# Minibinder edits against a Bacteroidota carboxypeptidase-like regulatory domain

The starting minibinder covered a patch of strands and loops on its target, a carboxypeptidase-like regulatory domain-containing protein from Bacteroidota. This surface mixed aromatic and aliphatic side chains with exposed backbone, a lysine and an arginine, and the binder met it mostly through its first and third helices.

Target sequence: MKKRIATLILLATVYSVSLLAGNETKNSGPESAASSTLSMVVKDKLTGEPLAGVLITIGEIGAKAYTNLDGTCQMYNIPAGKYNISTSYVSYTEKILKEIKVSAGEPASIEIDLTPAR

Starting binder sequence: SEELKKELKILRKLAAIHHKIYKELIRIFQENGYLEVGERNYAPNAPPEVKEKWEILDSEHDILMYIDKQIAEVEEKIANQ

Here is the predicted structure of the unmutated complex.
Amino acid sequence: MKKRIATLILLATVYSVSLLAGNETKNSGPESAASSTLSMVVKDKLTGEPLAGVLITIGEIGAKAYTNLDGTCQMYNIPAGKYNISTSYVSYTEKILKEIKVSAGEPASIEIDLTPAR
Amino acid sequence: SEELKKELKILRKLAAIHHKIYKELIRIFQENGYLEVGERNYAPNAPPEVKEKWEILDSEHDILMYIDKQIAEVEEKIANQ
């Protein structure tokens, strides 16, 4: 009982501090000030054909998207940082793009070329 | 072996059926705006029912990946004959 109450108080305290920081005039929210949009296009490496239905995952933040019929997708509000981007598509070799840097306020465009597995 | 070749034929038919279903799901999701779903990172106000629809798409993706893995295993066995 006391440990659960202490945990809830700690979480509320952290939340309250974030609210106070948000009311300050510093203009820096840790989450909202440090994000960007990541745009991706996925194509067959040999033919250049756009690939629809490719699953793109960024495990560090739980982000997940499927490419549309034009082979494209956009992920919004990605916190600044370095990420490993995983791709998964039927009959294609999985590809992991390592150490992709996302900078605050700088939209990024990435072309991903996948090789058929067979 | 003839049994492996028959199994491969069946698996390829299953893959074709599910690939067609999957591509149609992608089309429907795109038309309805469901492909922009991400809970926290790119669609912060997505309706809860869109999350349920994503489970359908995830399932077909997983089924396709599973069938494709089975095909690769049978192809390897045939190649090692």

All structures and binding outcomes here came from computation, not from experiment. Each candidate was made from the best design so far, called the template, and compared with it. Target residues are identified as such; all others belong to the binder.

## Candidate 1: p.Tyr34His/p.Ala43Phe/p.Trp54Phe

With p.Tyr34His/p.Ala43Phe/p.Trp54Phe, the modelled interaction got stronger. Positions 34 and 43 had made no lasting contact. Now His34 in helix 2 touched target Gly22 and hydrogen-bonded to the target's Asn23 backbone, while the loop residue Phe43 lay against target Lys64. In helix 3, Phe54 kept the tryptophan's contacts with target Lys64, Ala65 and Tyr66. The added contacts may have helped, although the binder also shifted. This candidate became the template.

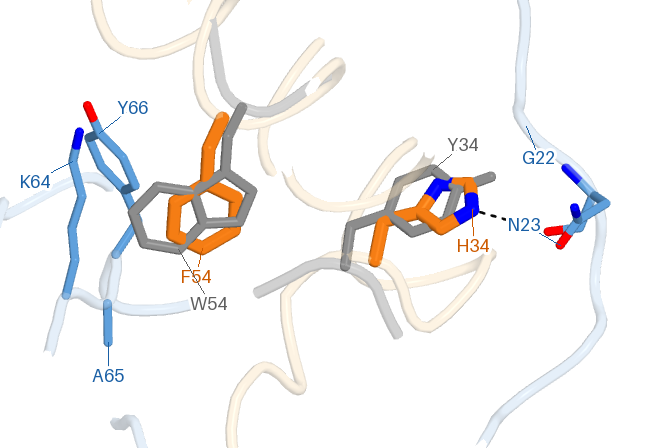
The p.Trp54Phe and p.Tyr34His edits near target Gly22, Asn23, Lys64 and Tyr66, with old side chains gray, new ones orange and target residues blue. Throughout, dashed lines are the polar contacts of just the one model drawn; only those that persist from model to model count as bonds in the text.

## Candidate 2: p.Ile10Val/p.Leu25Ser/p.Asp68Arg

The p.Ile10Val/p.Leu25Ser/p.Asp68Arg edits brought a large predicted loss, leaving no reliable binding arrangement to inspect. In the template, Ile10 and Leu25 of helix 1 had touched target Ile5 and Leu19, and Asp68 of helix 3 had hydrogen-bonded to target Ser91. Shrinking the hydrophobic side chains or placing a positive charge near target Arg118 could each have contributed.

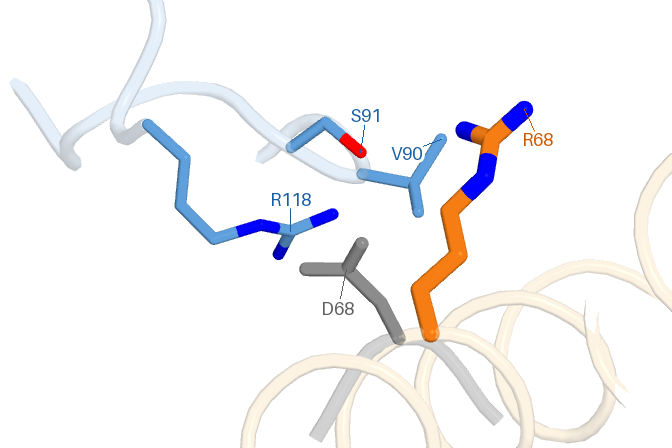
The p.Asp68Arg edit beside target Val90, Ser91 and Arg118.

## Candidate 3: p.Glu3Phe/p.His34Arg/p.Glu75Asp

Combining p.Glu3Phe/p.His34Arg/p.Glu75Asp was predicted to impair binding. Arg34 lost the histidine's contacts with target Gly22 and Asn23, and the shorter Asp75 no longer grazed target Arg118. Position 3 stayed clear of the target, so the other edits were the likelier causes.

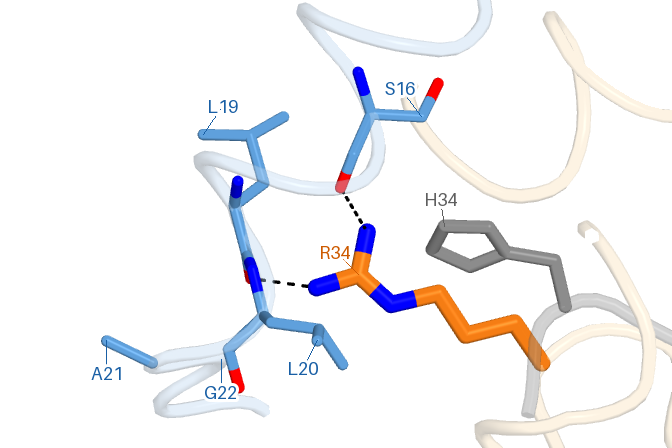
The p.His34Arg edit with target Leu19, Leu20, Ala21 and Gly22.

## Candidate 4: p.Arg40Tyr/p.Asn41His

The modelled interaction got weaker with p.Arg40Tyr/p.Asn41His. At the end of helix 2, Tyr40 exchanged contact with target Asn27 for target Ala63, Met75 and Ile78, plus a backbone hydrogen bond to target Gln74. His41, like the asparagine, made only glancing contact. The binder moved and Leu35 left target Asn68, which may have outweighed the new packing.

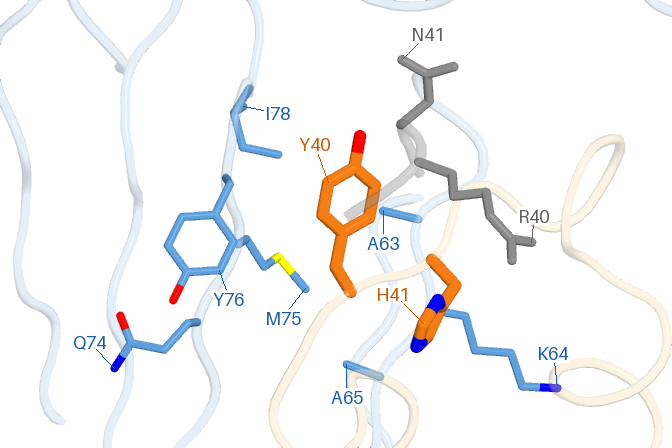
The p.Arg40Tyr and p.Asn41His edits near target Ala63, Gln74, Met75 and Ile78.

## Candidate 5: p.Glu60Gln/p.Leu64Ile/p.Ala72Asn

In helix 3, p.Glu60Gln/p.Leu64Ile/p.Ala72Asn was predicted to diminish binding. Gln60 still brushed target Tyr15, Ile64 still met target Val90, and Asn72 added a hydrogen bond to target Arg118. Elsewhere, His19 lost its bond to target Tyr89 while His61 gained contacts. These mixed changes offered no clear explanation.

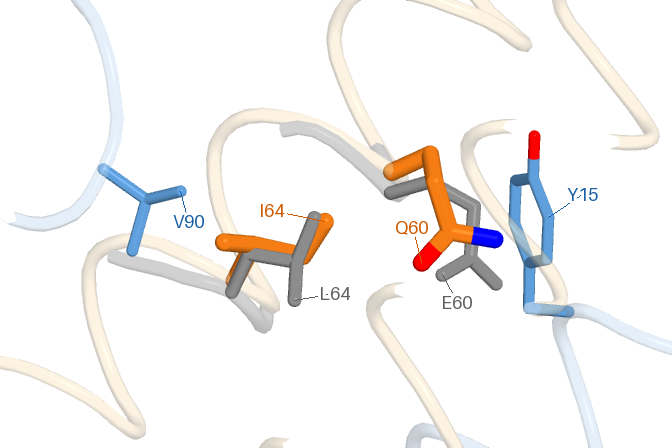
The p.Glu60Gln and p.Leu64Ile edits with target Tyr15 and Val90.

## Candidate 6: p.Lys23Arg/p.Glu36Ile/p.Glu60Leu

Predicted binding was essentially unchanged by p.Lys23Arg/p.Glu36Ile/p.Glu60Leu. Leu60 settled against the ring of target Tyr15, which glutamate had only brushed, but Arg23 in helix 1 loosened the lysine's contact with target Ala52. Ile36 remained peripheral. The changes may have offset each other, and the template was kept.

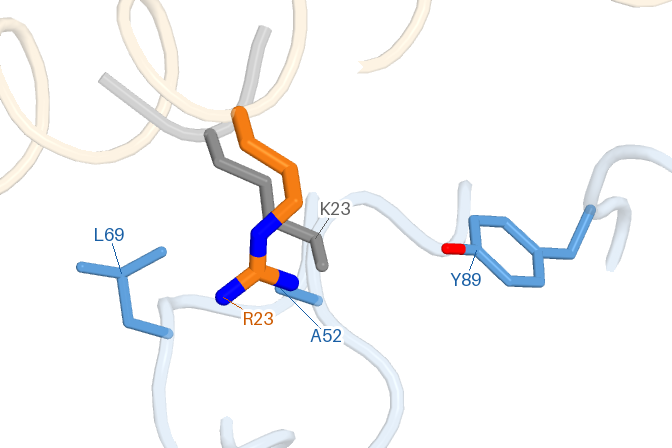
The p.Lys23Arg edit near target Ala52, Leu69 and Tyr89.

## Candidate 7: p.Leu35Met/p.Lys53Ser

The p.Leu35Met/p.Lys53Ser pair left the modelled interaction about level. In helix 2, Met35 lay against target Tyr66, whereas leucine had met target Asn68. Ser53 in helix 3 gave up only faint contacts around target Ala21. Trading one hydrophobic side chain for another seemed tolerable at position 35, but neither edit was retained.

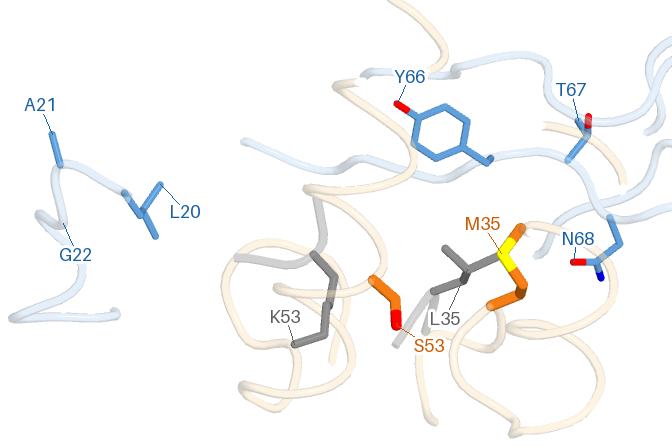
The p.Leu35Met and p.Lys53Ser edits with target Ala21, Tyr66 and Asn68.

## Candidate 8: p.Ala15Leu/p.Gly38Met

A predicted gain followed p.Ala15Leu/p.Gly38Met. Leu15 in helix 1 came just within reach of target Val90 and Ser91. Met38 supplied a side chain where helix 2 had none, and it rested on target Tyr66. Neighbouring Glu39 also gained contacts with target Cys73 and Gln74, including a hydrogen bond to the latter's backbone. Fuller coverage of these strands plausibly helped, though neither edit was tested alone. This became the template.

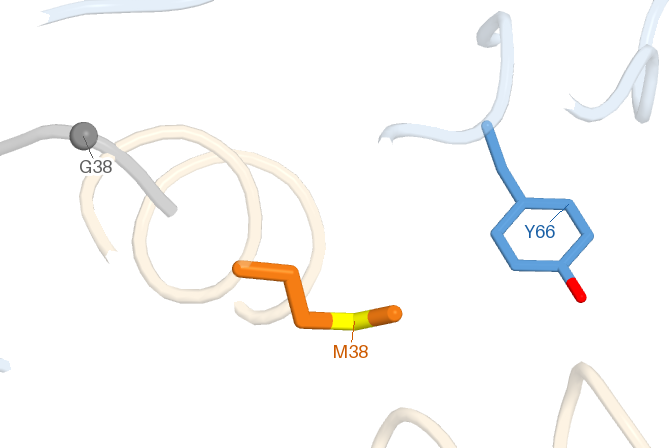
The p.Gly38Met edit beside target Tyr66.

## Candidate 9: p.Leu35Asn/p.Glu60Lys/p.Leu64Pro

Introducing p.Leu35Asn/p.Glu60Lys/p.Leu64Pro was predicted to destabilize the complex severely. Asn35 lost contact with target Asn68, Lys60 left target Tyr15, and the binder shifted. Pro64 still touched target Val90, but proline lacks the amide hydrogen a helix needs and may have distorted helix 3.

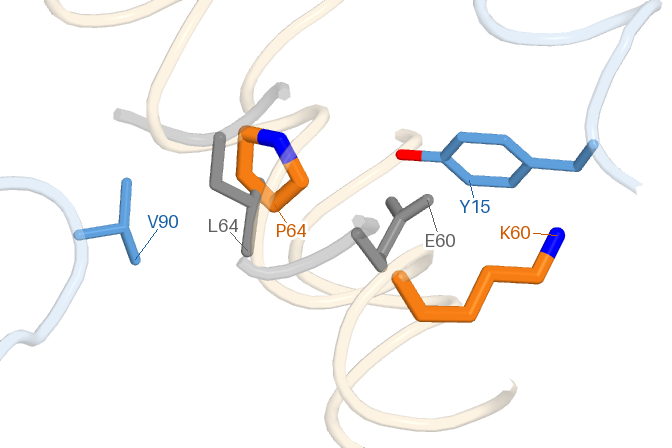
The p.Leu64Pro and p.Glu60Lys edits with target Val90 and Tyr15.

## Candidate 10: p.His61Ile/p.Met65Leu/p.Asp68Asn

The p.His61Ile/p.Met65Leu/p.Asp68Asn edits along helix 3 were predicted to impair binding. Ile61 kept target Tyr66 but lost target Leu55 and the hydrogen bonds to target Ser88. Leu65 only skimmed target Tyr89 and Val90, where methionine had fitted closely. Neutral Asn68 lost the salt bridge to target Arg118 and the bonds to target Ser91. This face apparently needed polar partners as well as hydrophobic reach.

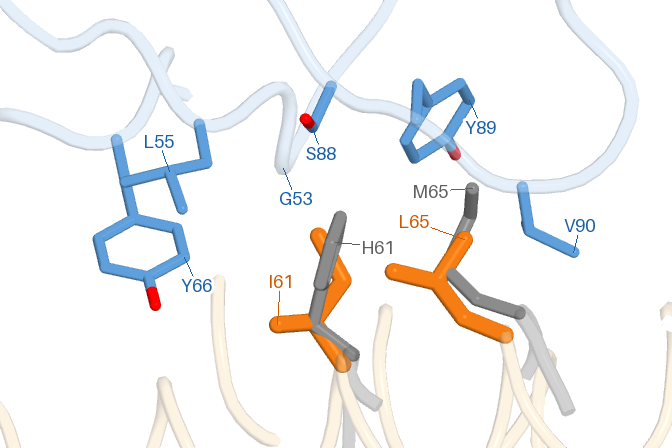
The p.His61Ile and p.Met65Leu edits near target Leu55, Tyr66, Ser88, Tyr89 and Val90.

## Candidate 11: p.Glu3Gln/p.Ile67Leu

The prediction hardly moved with p.Glu3Gln/p.Ile67Leu, and the template stayed. Gln3 dropped a faint contact with target Met1, Leu67 left target Leu8, and nearby Gln70 released target Arg4. These contacts with the target's N-terminal region therefore seemed to contribute little.

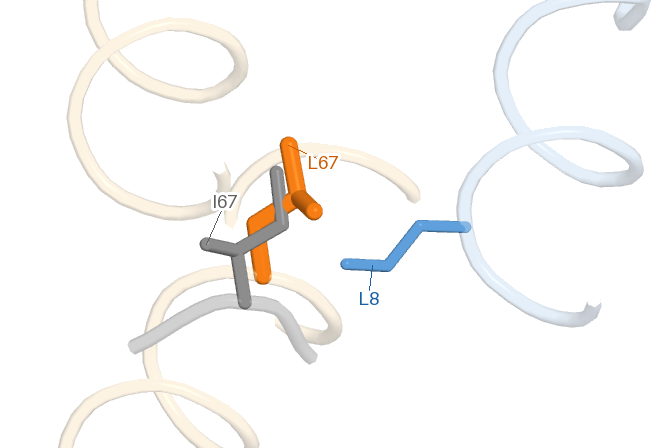
The p.Ile67Leu edit beside target Leu8.

## Candidate 12: p.His34Arg/p.Phe43Leu/p.Leu64Met

With p.His34Arg/p.Phe43Leu/p.Leu64Met came a predicted loss. Arg34 gave up the hydrogen bond to target Gly22 and only grazed the region around target Thr72. Leu43 lost a backbone bond to target Gly62, while Met64 preserved contact with target Val90. The binder shifted, and Glu39 lost its bond to the target's Gln74 backbone. As in candidate 3, arginine seemed a poor substitute for His34, though it was never tested alone.

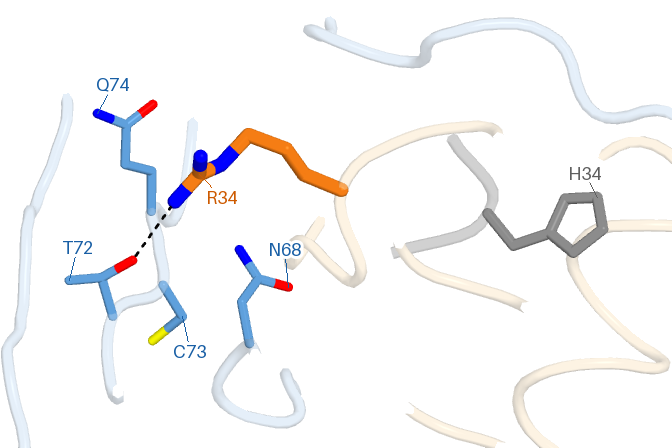
The p.His34Arg edit near target Asn68, Thr72, Cys73 and Gln74.

## Candidate 13: p.Glu39Tyr/p.Lys53His/p.Asp58Glu

The p.Glu39Tyr/p.Lys53His/p.Asp58Glu combination made no appreciable difference to predicted binding and was not kept. Tyr39 spread onto target Ala65 and Tyr66 and found different backbone hydrogen bonds. His53 lost a salt bridge to target Glu24. Glu58 retained the salt bridge to target Lys64 but lost a side-chain bond to target Tyr66. The broader aromatic contact may merely have balanced these losses.

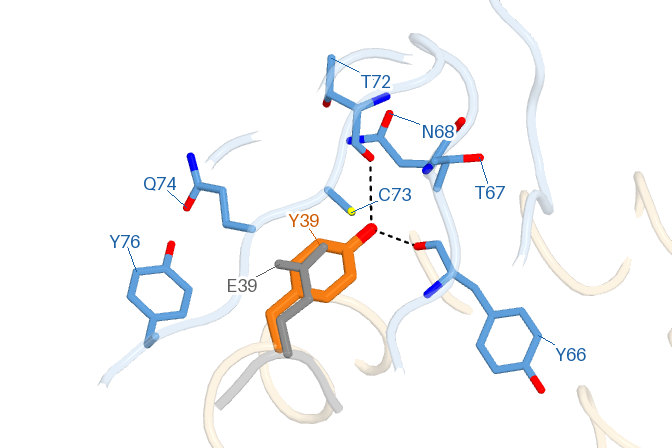
The p.Glu39Tyr edit among target Tyr66, Asn68, Thr72, Gln74 and Tyr76.

## Candidate 14: p.Lys53Val/p.Gln70Met/p.Glu73Asp

After p.Lys53Val/p.Gln70Met/p.Glu73Asp, the modelled interaction got weaker. Val53 could not pair with target Glu24, and Met70 and Asp73 lost a hydrogen bond and a salt bridge, respectively, to target Arg4. The binder shifted, and Glu7 also left that arginine. Earlier candidates had tolerated losing the Lys53 or Gln70 contacts, so the cost may have been cumulative.

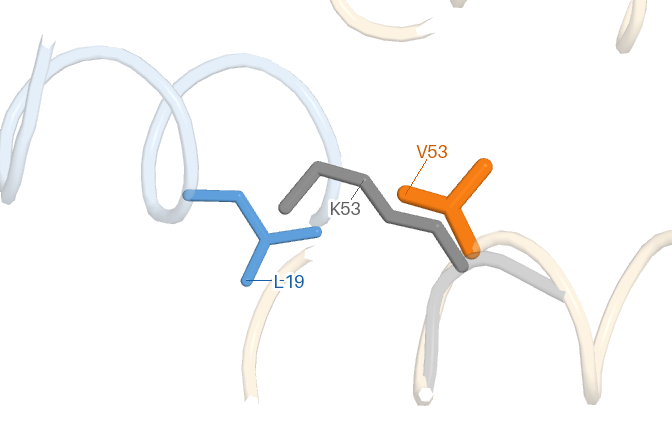
The p.Lys53Val edit with target Leu19.

## Candidate 15: p.His19Leu/p.Tyr22Lys/p.Arg40Ser

The p.His19Leu/p.Tyr22Lys/p.Arg40Ser edits were predicted to diminish binding. In helix 1, Leu19 could not reproduce the hydrogen bond to target Tyr89, although Lys22 kept the tyrosine's contacts with target Gly53 and Tyr66. Ser40 still touched target Tyr76 but lost target Ser28 and a salt bridge to target Glu31. The missing polar contacts and an accompanying shift of the binder were plausible causes.

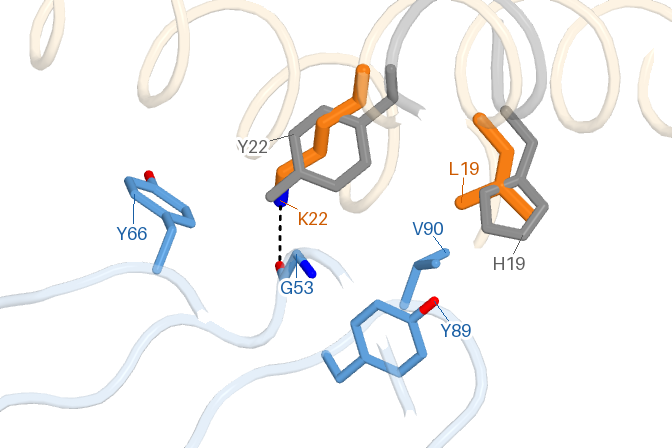
The p.Tyr22Lys and p.His19Leu edits near target Gly53, Tyr66, Tyr89 and Val90.

## Candidate 16: p.Glu49Leu/p.Ser59Ile

Predicted binding held steady with p.Glu49Leu/p.Ser59Ile, both in helix 3. Leu49 touched target Glu24 as glutamate had, and Ile59 made a new contact with target Tyr15. Meanwhile, Leu14 left target Leu8 and Glu75 lost its salt bridge to target Arg118, possibly cancelling any benefit. The template remained in place.

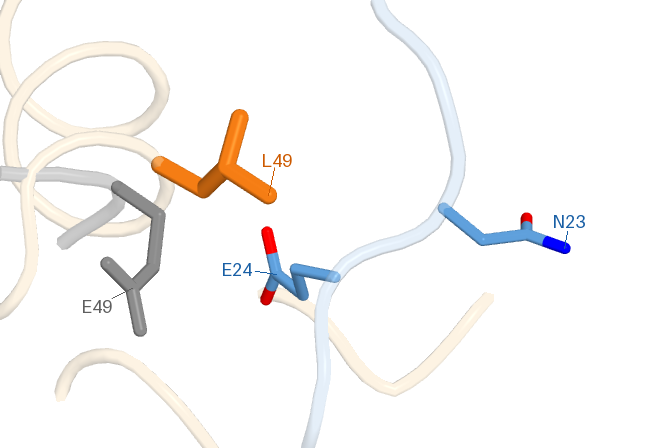
The p.Glu49Leu edit beside target Asn23 and Glu24.

## Candidate 17: p.Lys6Glu/p.Tyr42Leu/p.Glu60His

Together, p.Lys6Glu/p.Tyr42Leu/p.Glu60His were predicted to stabilize the complex. The loop residue Leu42 gave up the tyrosine's hydrogen bonds to the target's Asn77 and Ile78 backbone. It nestled against target Ala63, Met75 and Ile78 and formed a backbone bond with target Lys64. The smaller side chain may have made room for Phe43, which gained target Ile61 and Ala63. His60 both lay against target Tyr15 and hydrogen-bonded to its backbone, unlike the other residues tried there. Position 6 stayed out of contact. All three edits entered the template.

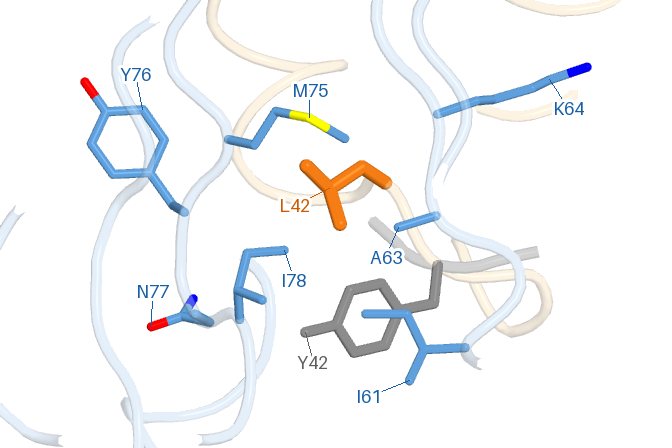
The p.Tyr42Leu edit among target Ala63, Lys64, Met75 and Ile78.

## Candidate 18: p.Arg27Leu/p.Glu39Asp/p.Glu75Arg

The p.Arg27Leu/p.Glu39Asp/p.Glu75Arg edits were predicted to impair binding sharply. Leu27 in helix 1 kept contact with target Leu69. The shorter Asp39 retained its hydrogen bonds but lost target Cys73, and Leu42 lost target Ile78 and its backbone bond to target Lys64. Arg75 placed a positive charge near target Arg118. Repulsion and a loosened loop may have contributed, but the contacts did not fully explain so large a drop.

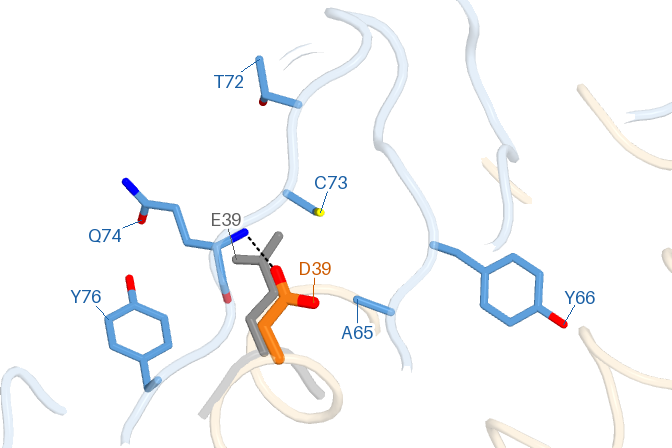
The p.Glu39Asp edit near target Cys73, Gln74 and Tyr76.

## The resulting design

Candidate 17 was the best overall, carrying its own edits and those of candidates 1 and 8. Its interface was confidently modelled, and it was predicted to bind far better than the starting design.

Final binder sequence: SEELKEELKILRKLLAIHHKIYKELIRIFQENGHLEVMERNLFPNAPPEVKEKFEILDSHHDILMYIDKQIAEVEEKIANQ

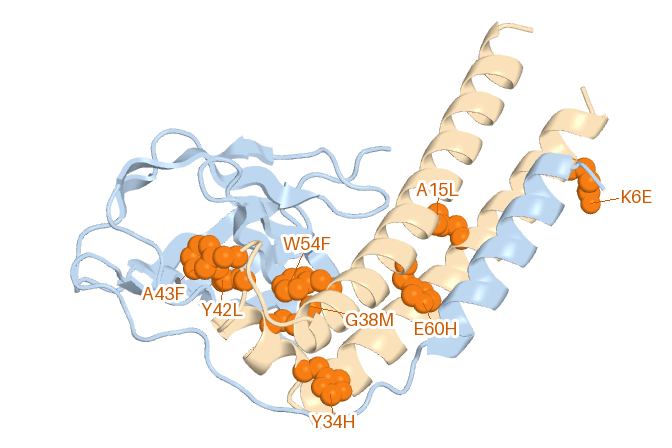
The whole final complex, with the target pale blue, the binder pale orange and side chains that differ from the start as orange spheres.

## What the predictions favored on this target

Because edits came in groups, these preferences remain inferences. Along helix 3, the predictions favored polar anchors among hydrophobic contacts: an acidic residue at 58 for target Lys64, His61 for target Ser88, and Asp68 for target Ser91 and Arg118. Leu64 and Met65 covered target Val90, Phe54 and Leu57 covered target Tyr66, and His60 suited target Tyr15.

In helix 1, His19 and Tyr22 supplied hydrogen bonds to target Tyr89 and Gly53. Helix 2 fared best with His34, a hydrophobic residue at 35, glutamate or tyrosine at 39, and Arg40. Leu15 and Met38 arrived with a predicted gain, although neither held a steady contact in the final model. In the following loop, Leu42 and Phe43 suited the hydrophobic patch formed by target Ile61, Ala63, Met75 and Ile78.

The predictions argued against proline within helix 3, positive charge near target Arg118, arginine at 34, and stripping several polar contacts at once. Extra packing alone often brought no predicted gain when established contacts were lost elsewhere.